Side-chain replacements in a nanobody against a bacterial VOC domain-containing protein

The target is a bacterial VOC domain-containing protein: MIESIGQVMLYVNDVSQAVTFWQEQVGFKRVVALPQQNGAYLISPKLDSEVSFVLHDKQKVAQLDPTAVLATPAILFSTKDLAKTWQKLKDNGVKVSPITQMGPLKVFNFCDLEENYFAVQEIQ

The starting binder is a 115-residue nanobody: QLQLVESGGGLVQAGGSMRLSCAASRNVVGFILGWHRQAPGKQRELVAKIYLRDTDYADSVKGRFTISRDNTKNTVYLQMNSLKVEDTAVYYCAAYDLIKEKTYWGQGTQVTVSS

Predicted structure:
Amino acid sequence: MIESIGQVMLYVNDVSQAVTFWQEQVGFKRVVALPQQNGAYLISPKLDSEVSFVLHDKQKVAQLDPTAVLATPAILFSTKDLAKTWQKLKDNGVKVSPITQMGPLKVFNFCDLEENYFAVQEIQ
Amino acid sequence: QLQLVESGGGLVQAGGSMRLSCAASRNVVGFILGWHRQAPGKQRELVAKIYLRDTDYADSVKGRFTISRDNTKNTVYLQMNSLKVEDTAVYYCAAYDLIKEKTYWGQGTQVTVSS
Repeated sequence: MIESIGQVMLYVNDVSQAVTFWQEQVGFKRVVALPQQNGAYLISPKLDSEVSFVLHDKQKVAQLDPTAVLATPAILFSTKDLAKTWQKLKDNGVKVSPITQMGPLKVFNFCDLEENYFAVQEIQ
Repeated sequence: QLQLVESGGGLVQAGGSMRLSCAASRNVVGFILGWHRQAPGKQRELVAKIYLRDTDYADSVKGRFTISRDNTKNTVYLQMNSLKVEDTAVYYCAAYDLIKEKTYWGQGTQVTVSS
């Protein structure tokens, strides 16, 4: 039986820059080089996160498979303290939207250095 | 740059149904997506909007219209049921970028409801 979602692929133009963004500006704690995967990196918010991202080089992937869909998927992160997370990202130089209340959802958006967009929701 | 292309409009009898589609040229997960309409001689008005899972509707269309999205296709839909002659308008797709604070508009699609 399928046990869990393991990895989500993120395709970027500059893997090294993206690793620095997620590690230093967003605060991801787990960073693992995957040199046998064309210089990809596995990253996650915590060392024990159930789901990880794998950062792949767009151009290398497109060379191997010109039909690959490289767009960033829709990703909604969760935090127990949205205001604190928002302020920390902003202080670290991340482009963020205002915090928005939409019905029961309290959220904000941010983007990476390549203008890929992500959302963050507050959970209990 | 973001481009929006509407489709699905046309002529329909009162009481009928129609589905509008709007394809975006890129991922719009960080955007408030919506449909507006402009009847002849009237100002453009919001019909429906969606942000993540949250939806909102104009009072005149509640219970008859449903907005939805498919992020895998970068597409937003407007299902219009129980159409009335007063629903006749050009329908415009809109996407609002919360980070850049900029609205992108489609070219519009005509919906005509005949009695």

The site is built from target strands and their adjoining loops, covering A74 to L76 and much of the stretch from K95 to A119. Numbering runs sequentially along each chain, with no antibody scheme. Every effect described here rests on a computed assessment of a predicted structure, so neither structures nor outcomes are measured.

One would expect the first mutant, I99→L in the nanobody's CDR3, to bind more weakly than the start. The replacement only moves a branch in the side chain, but neither version can be placed reliably on the target, so contacts cannot explain the loss.

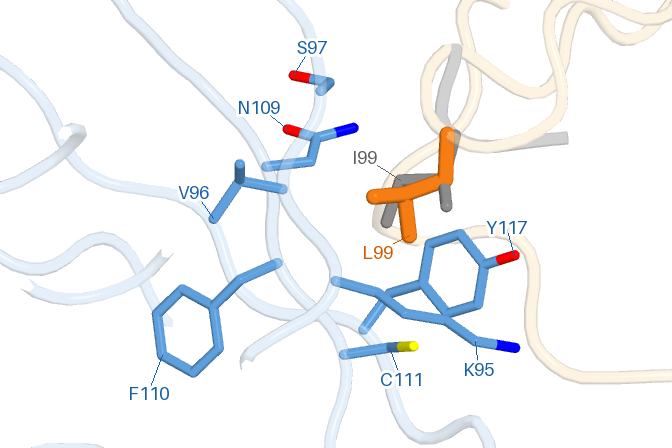
I99→L beside target residues including V96, F110 and Y117, with the old side chain gray, the new one orange and target residues blue. In every panel, a dashed line is a polar contact in that particular model; a bond that most other predictions lack is treated as absent in the text.

Under I99→T, predicted binding is also worse than at the start. Threonine keeps the branching but is smaller and more polar. The binding mode remains uncertain, and the replacement is dropped.

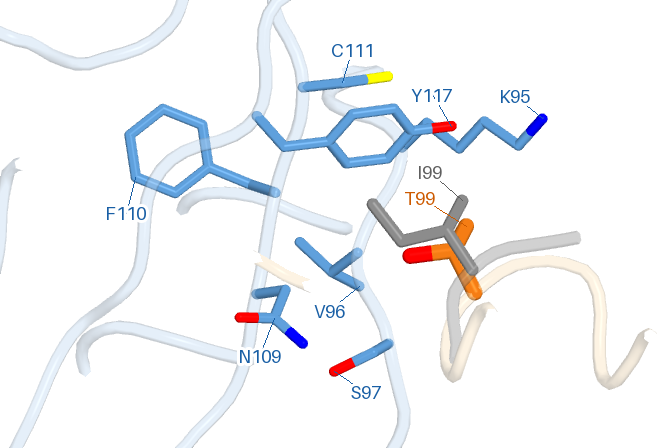
I99→T with target residues including V96, C111 and Y117.

Think of V29→A + I99→L as a predicted downgrade from the start. Trimming a CDR1 valine does not rescue the leucine mutant, and without a dependable complex we cannot say what the alanine itself does.

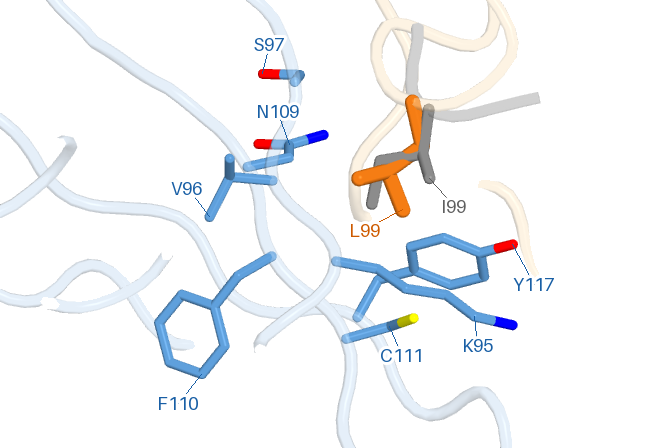
The I99→L part of the pair, near target K95 to S97 and N109 to C111.

Predicted binding after Y51→S in CDR2 is reduced. An aromatic ring gives way to a small polar side chain, which may remove useful packing surface, though the geometry is too uncertain to show it. The start is still the best design so far.

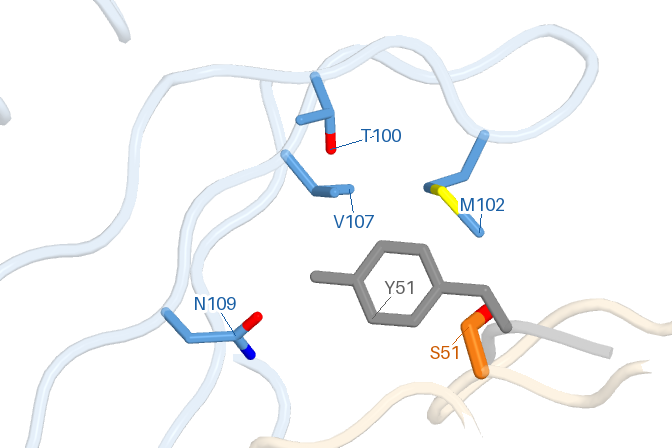
Y51→S with target T100, M102, V107 and N109.

One would expect K100→F in CDR3 to bind about as tightly as the start. Exchanging a positive charge for a ring leaves the nanobody without a settled position on the target, and the lysine stays.

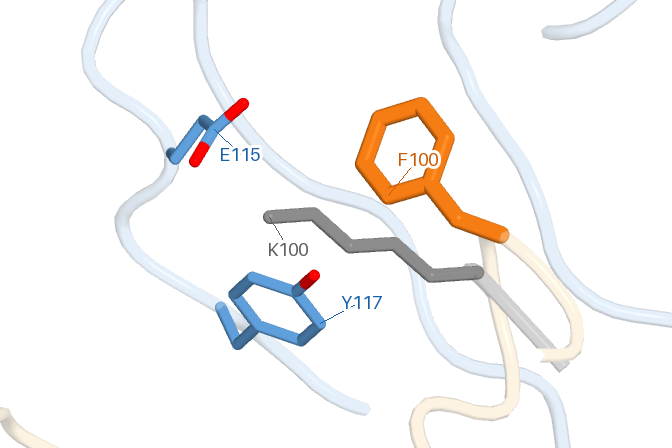
K100→F with target E115 and Y117.

Under R53→F in CDR2, predicted binding is far better. The nanobody now takes up a well-defined position, with F53 against target L105. A phenyl ring plausibly suits that leucine better than a flexible, charged arginine does, although there are no reliable arginine contacts to compare. This becomes the best design so far.

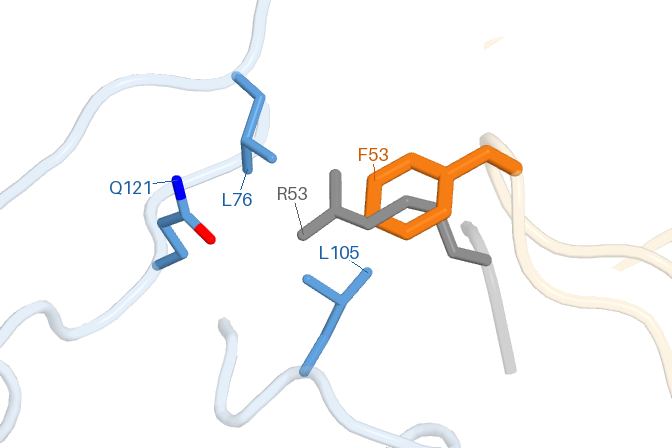
R53→F with target L76, L105 and Q121.

Think of R26→N + I99→W as a large downgrade to modelled binding. Beforehand, R26 in CDR1 forms a salt bridge with target E115 and a hydrogen bond to its backbone, while I99 lies against target V96, S97, N109, F110, C111 and Y117. Afterwards the complex is no longer well defined. Asparagine cannot supply the charge, and tryptophan may be too bulky for the patch, but the two effects cannot be separated. Neither replacement is kept.

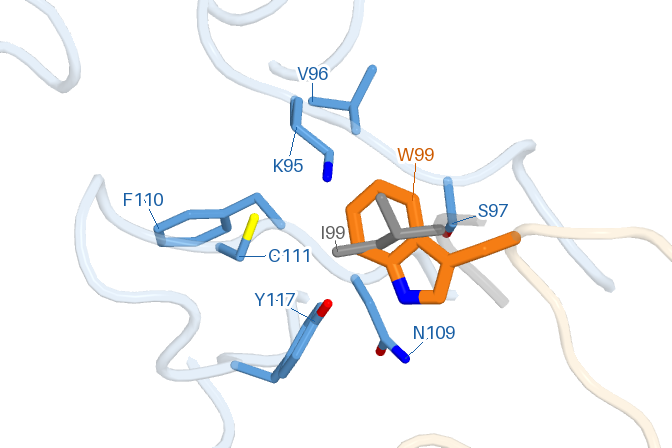
The I99→W part of the pair, with target residues including V96, F110, C111 and Y117.

Predicted binding after G30→F in CDR1 is improved. Glycine offers only a backbone hydrogen bond to target N109. Phenylalanine preserves that bond and lays a ring against target A74, I75, Y117, F118 and A119, so the gain probably comes from covering a largely nonpolar surface that glycine cannot reach. Nanobody D54 also picks up a contact with target M102. F30 is carried forward with F53.

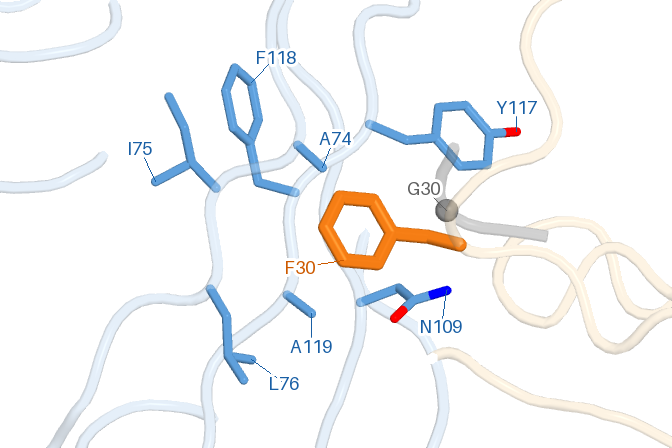
G30→F with target residues including A74, I75, Y117, F118 and A119.

One would expect D54→Y in CDR2 to bind more tightly than the best design so far. Aspartate touches target M102 and hydrogen-bonds to the backbone of G103, whereas tyrosine rests on target P104 and L105, both reasonable partners for a ring. Elsewhere, nanobody K49, Y51 and E101 gain contacts with target M102, L105 and P98, respectively. Nanobody I32 leaves target M102, and K100 loses its salt bridge to target E115. The new packing apparently outweighs the losses, and Y54 is kept.

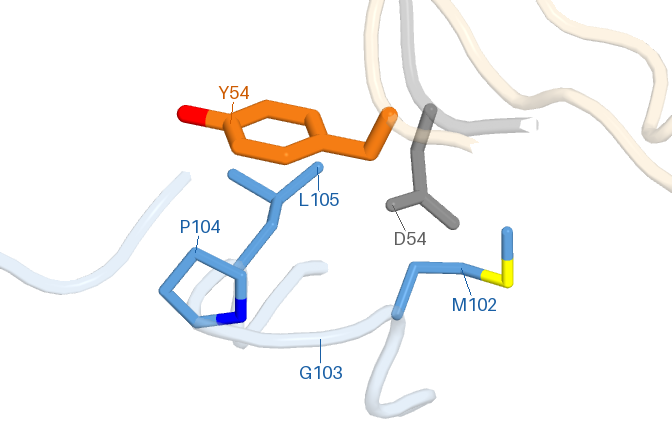
D54→Y with target M102, G103, P104 and L105.

Under I99→L in this background, predicted binding is essentially unaffected. Leucine holds isoleucine's contacts with target N109, F110, C111 and Y117 and adds K95, V96 and S97. Touching more residues brings no evident benefit, so isoleucine stays.

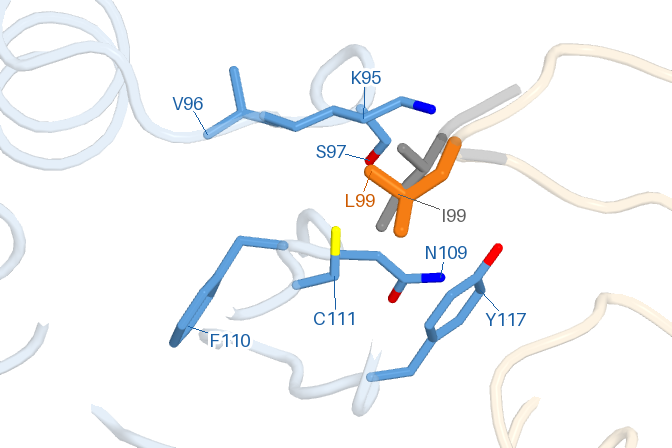
I99→L with target K95 to S97, N109 to C111 and Y117.

Think of D56→E + L98→M as a predicted upgrade. In CDR2, D56 has no consistent contact with the target, but glutamate, one methylene longer, reaches target M102 and hydrogen-bonds to the backbone of G103, the former partner of nanobody D54. In CDR3, methionine sits on target T100 just as leucine does. The salt bridge from nanobody K100 to target E115 also returns. Glutamate's reach is a tempting explanation, but neither replacement is tested alone, so the credit belongs to the pair. Both are carried forward.

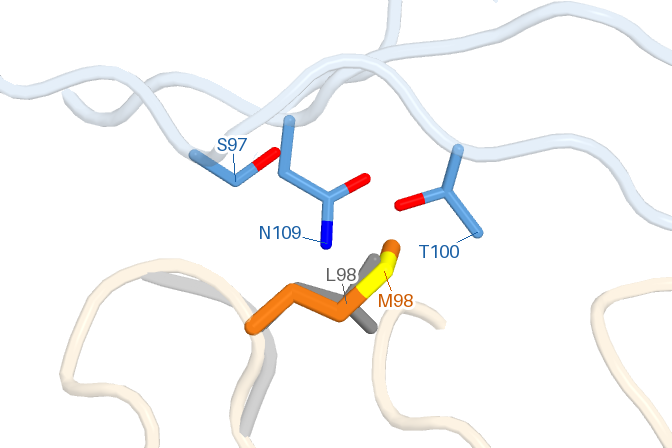
The L98→M part of the pair, with target S97, T100 and N109.

Predicted binding after T55→A in CDR2 is about the same. Neither side chain engages the target in any lasting way, which fits the lack of an effect even though both neighbours are in the interface. Threonine is retained.

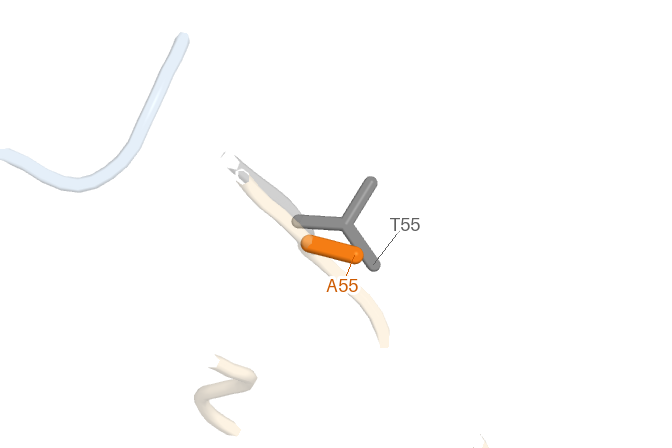
T55→A, with no target residue near enough to be drawn.

One would expect M98→P to bind more weakly than the best design so far. The contact shifts from target T100 to N109, while nanobody F30 loses its backbone hydrogen bond to that same N109 and K100 loses its salt bridge to target E115. Proline restricts the backbone and may reshape CDR3 enough to disturb the interactions around it. Methionine stays.

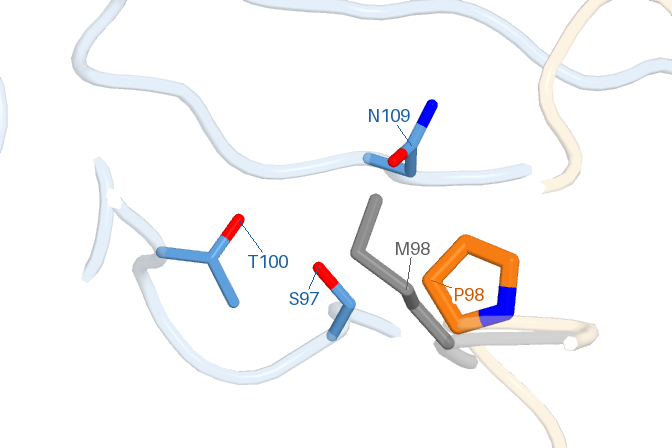
M98→P with target S97, T100 and N109.

Under I99→L, now alongside E56 and M98, computed binding is again about unchanged. Leucine adds target K95 and V96 to the contacts isoleucine makes, but the salt bridge between nanobody K100 and target E115 disappears. These changes may offset one another or may simply be minor. The replacement is not adopted.

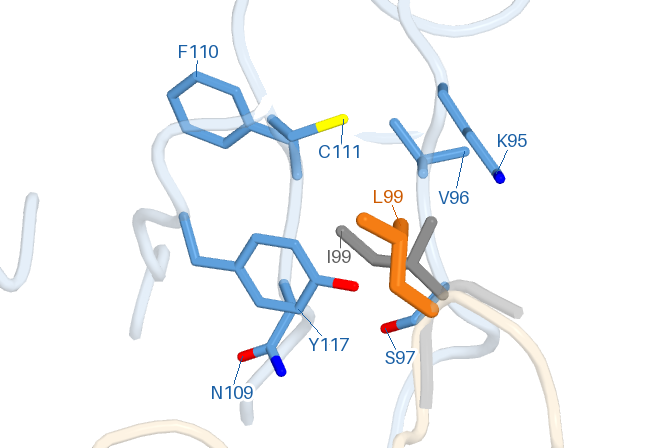
I99→L with target residues including K95, V96, F110 and Y117.

Think of I99→T as a large predicted downgrade in this setting. Isoleucine spans target S97, N109, F110, C111 and Y117, whereas threonine meets only K95 and Y117. The two share a branched beta carbon, so the likely problem is the loss of nonpolar bulk and the arrival of a hydroxyl. That reading fits leucine's tolerance in the same background, and I99 remains.

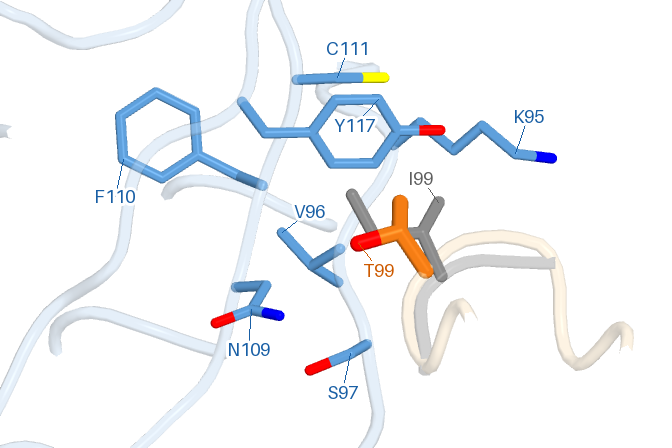
I99→T with target residues including K95, N109, F110, C111 and Y117.

Predicted binding after Y54→R is reduced. Arginine still touches target P104 and L105 and even adds M102, so the contacts alone do not explain the result. Since tyrosine outranks both aspartate and arginine, a neutral ring may suit this nonpolar spot better than a charge of either sign. Tyrosine stays.

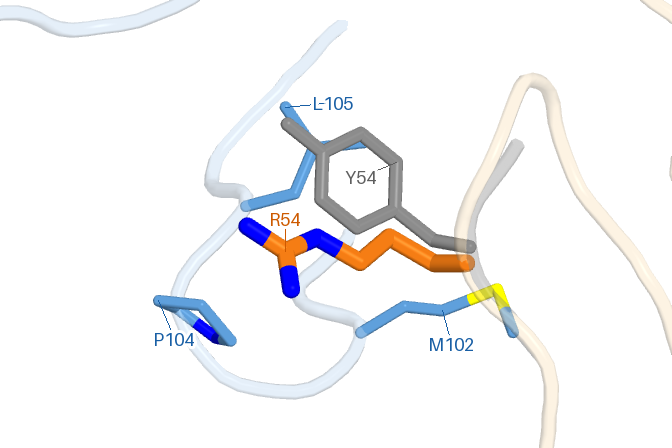
Y54→R with target M102, P104 and L105.

The best design overall carries G30→F + R53→F + D54→Y + D56→E + L98→M. Its interface is modelled with confidence, and it is predicted to bind far better than the start.

Its sequence is: QLQLVESGGGLVQAGGSMRLSCAASRNVVFFILGWHRQAPGKQRELVAKIYLFYTEYADSVKGRFTISRDNTKNTVYLQMNSLKVEDTAVYYCAAYDMIKEKTYWGQGTQVTVSS

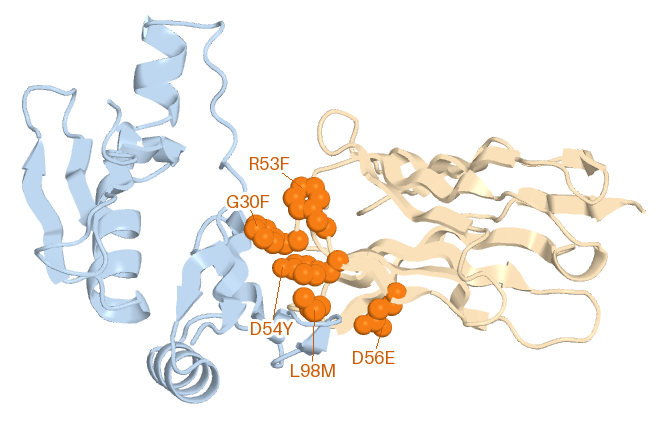
The whole final complex, with the target pale blue, the nanobody pale orange and the side chains that differ from the start as orange spheres.

For this target, the predictions favor aromatic and aliphatic packing supported by a few polar links. In CDR1 they favor phenylalanine at 30, covering the target surface around I75 and F118 while its backbone bonds to N109, with F31 next to it on target Y117. In CDR2 they favor rings at 53 and 54, near target L105. F53 accompanies the largest step up, yet it has no clear contact in the final complex, so its role there is uncertain. Nanobody Y51 lies across target M102, L105 and V107 and bonds to N109, flanked by K49 on target M102 and L52 on target L76. E56, reaching the target backbone at G103, and M98, on target T100, are favored as a pair.

In CDR3, position 99 calls for a medium-sized aliphatic side chain against target N109 to C111 and Y117. Isoleucine serves, and leucine matches it only once the binding mode is well defined. Nearby, D97 hydrogen-bonds to target Y117 and K100 pairs with target E115. The predictions argue against threonine at 99, proline at 98, serine at 51, arginine at 53, aspartate or arginine at 54, and the combination of asparagine at 26 with tryptophan at 99.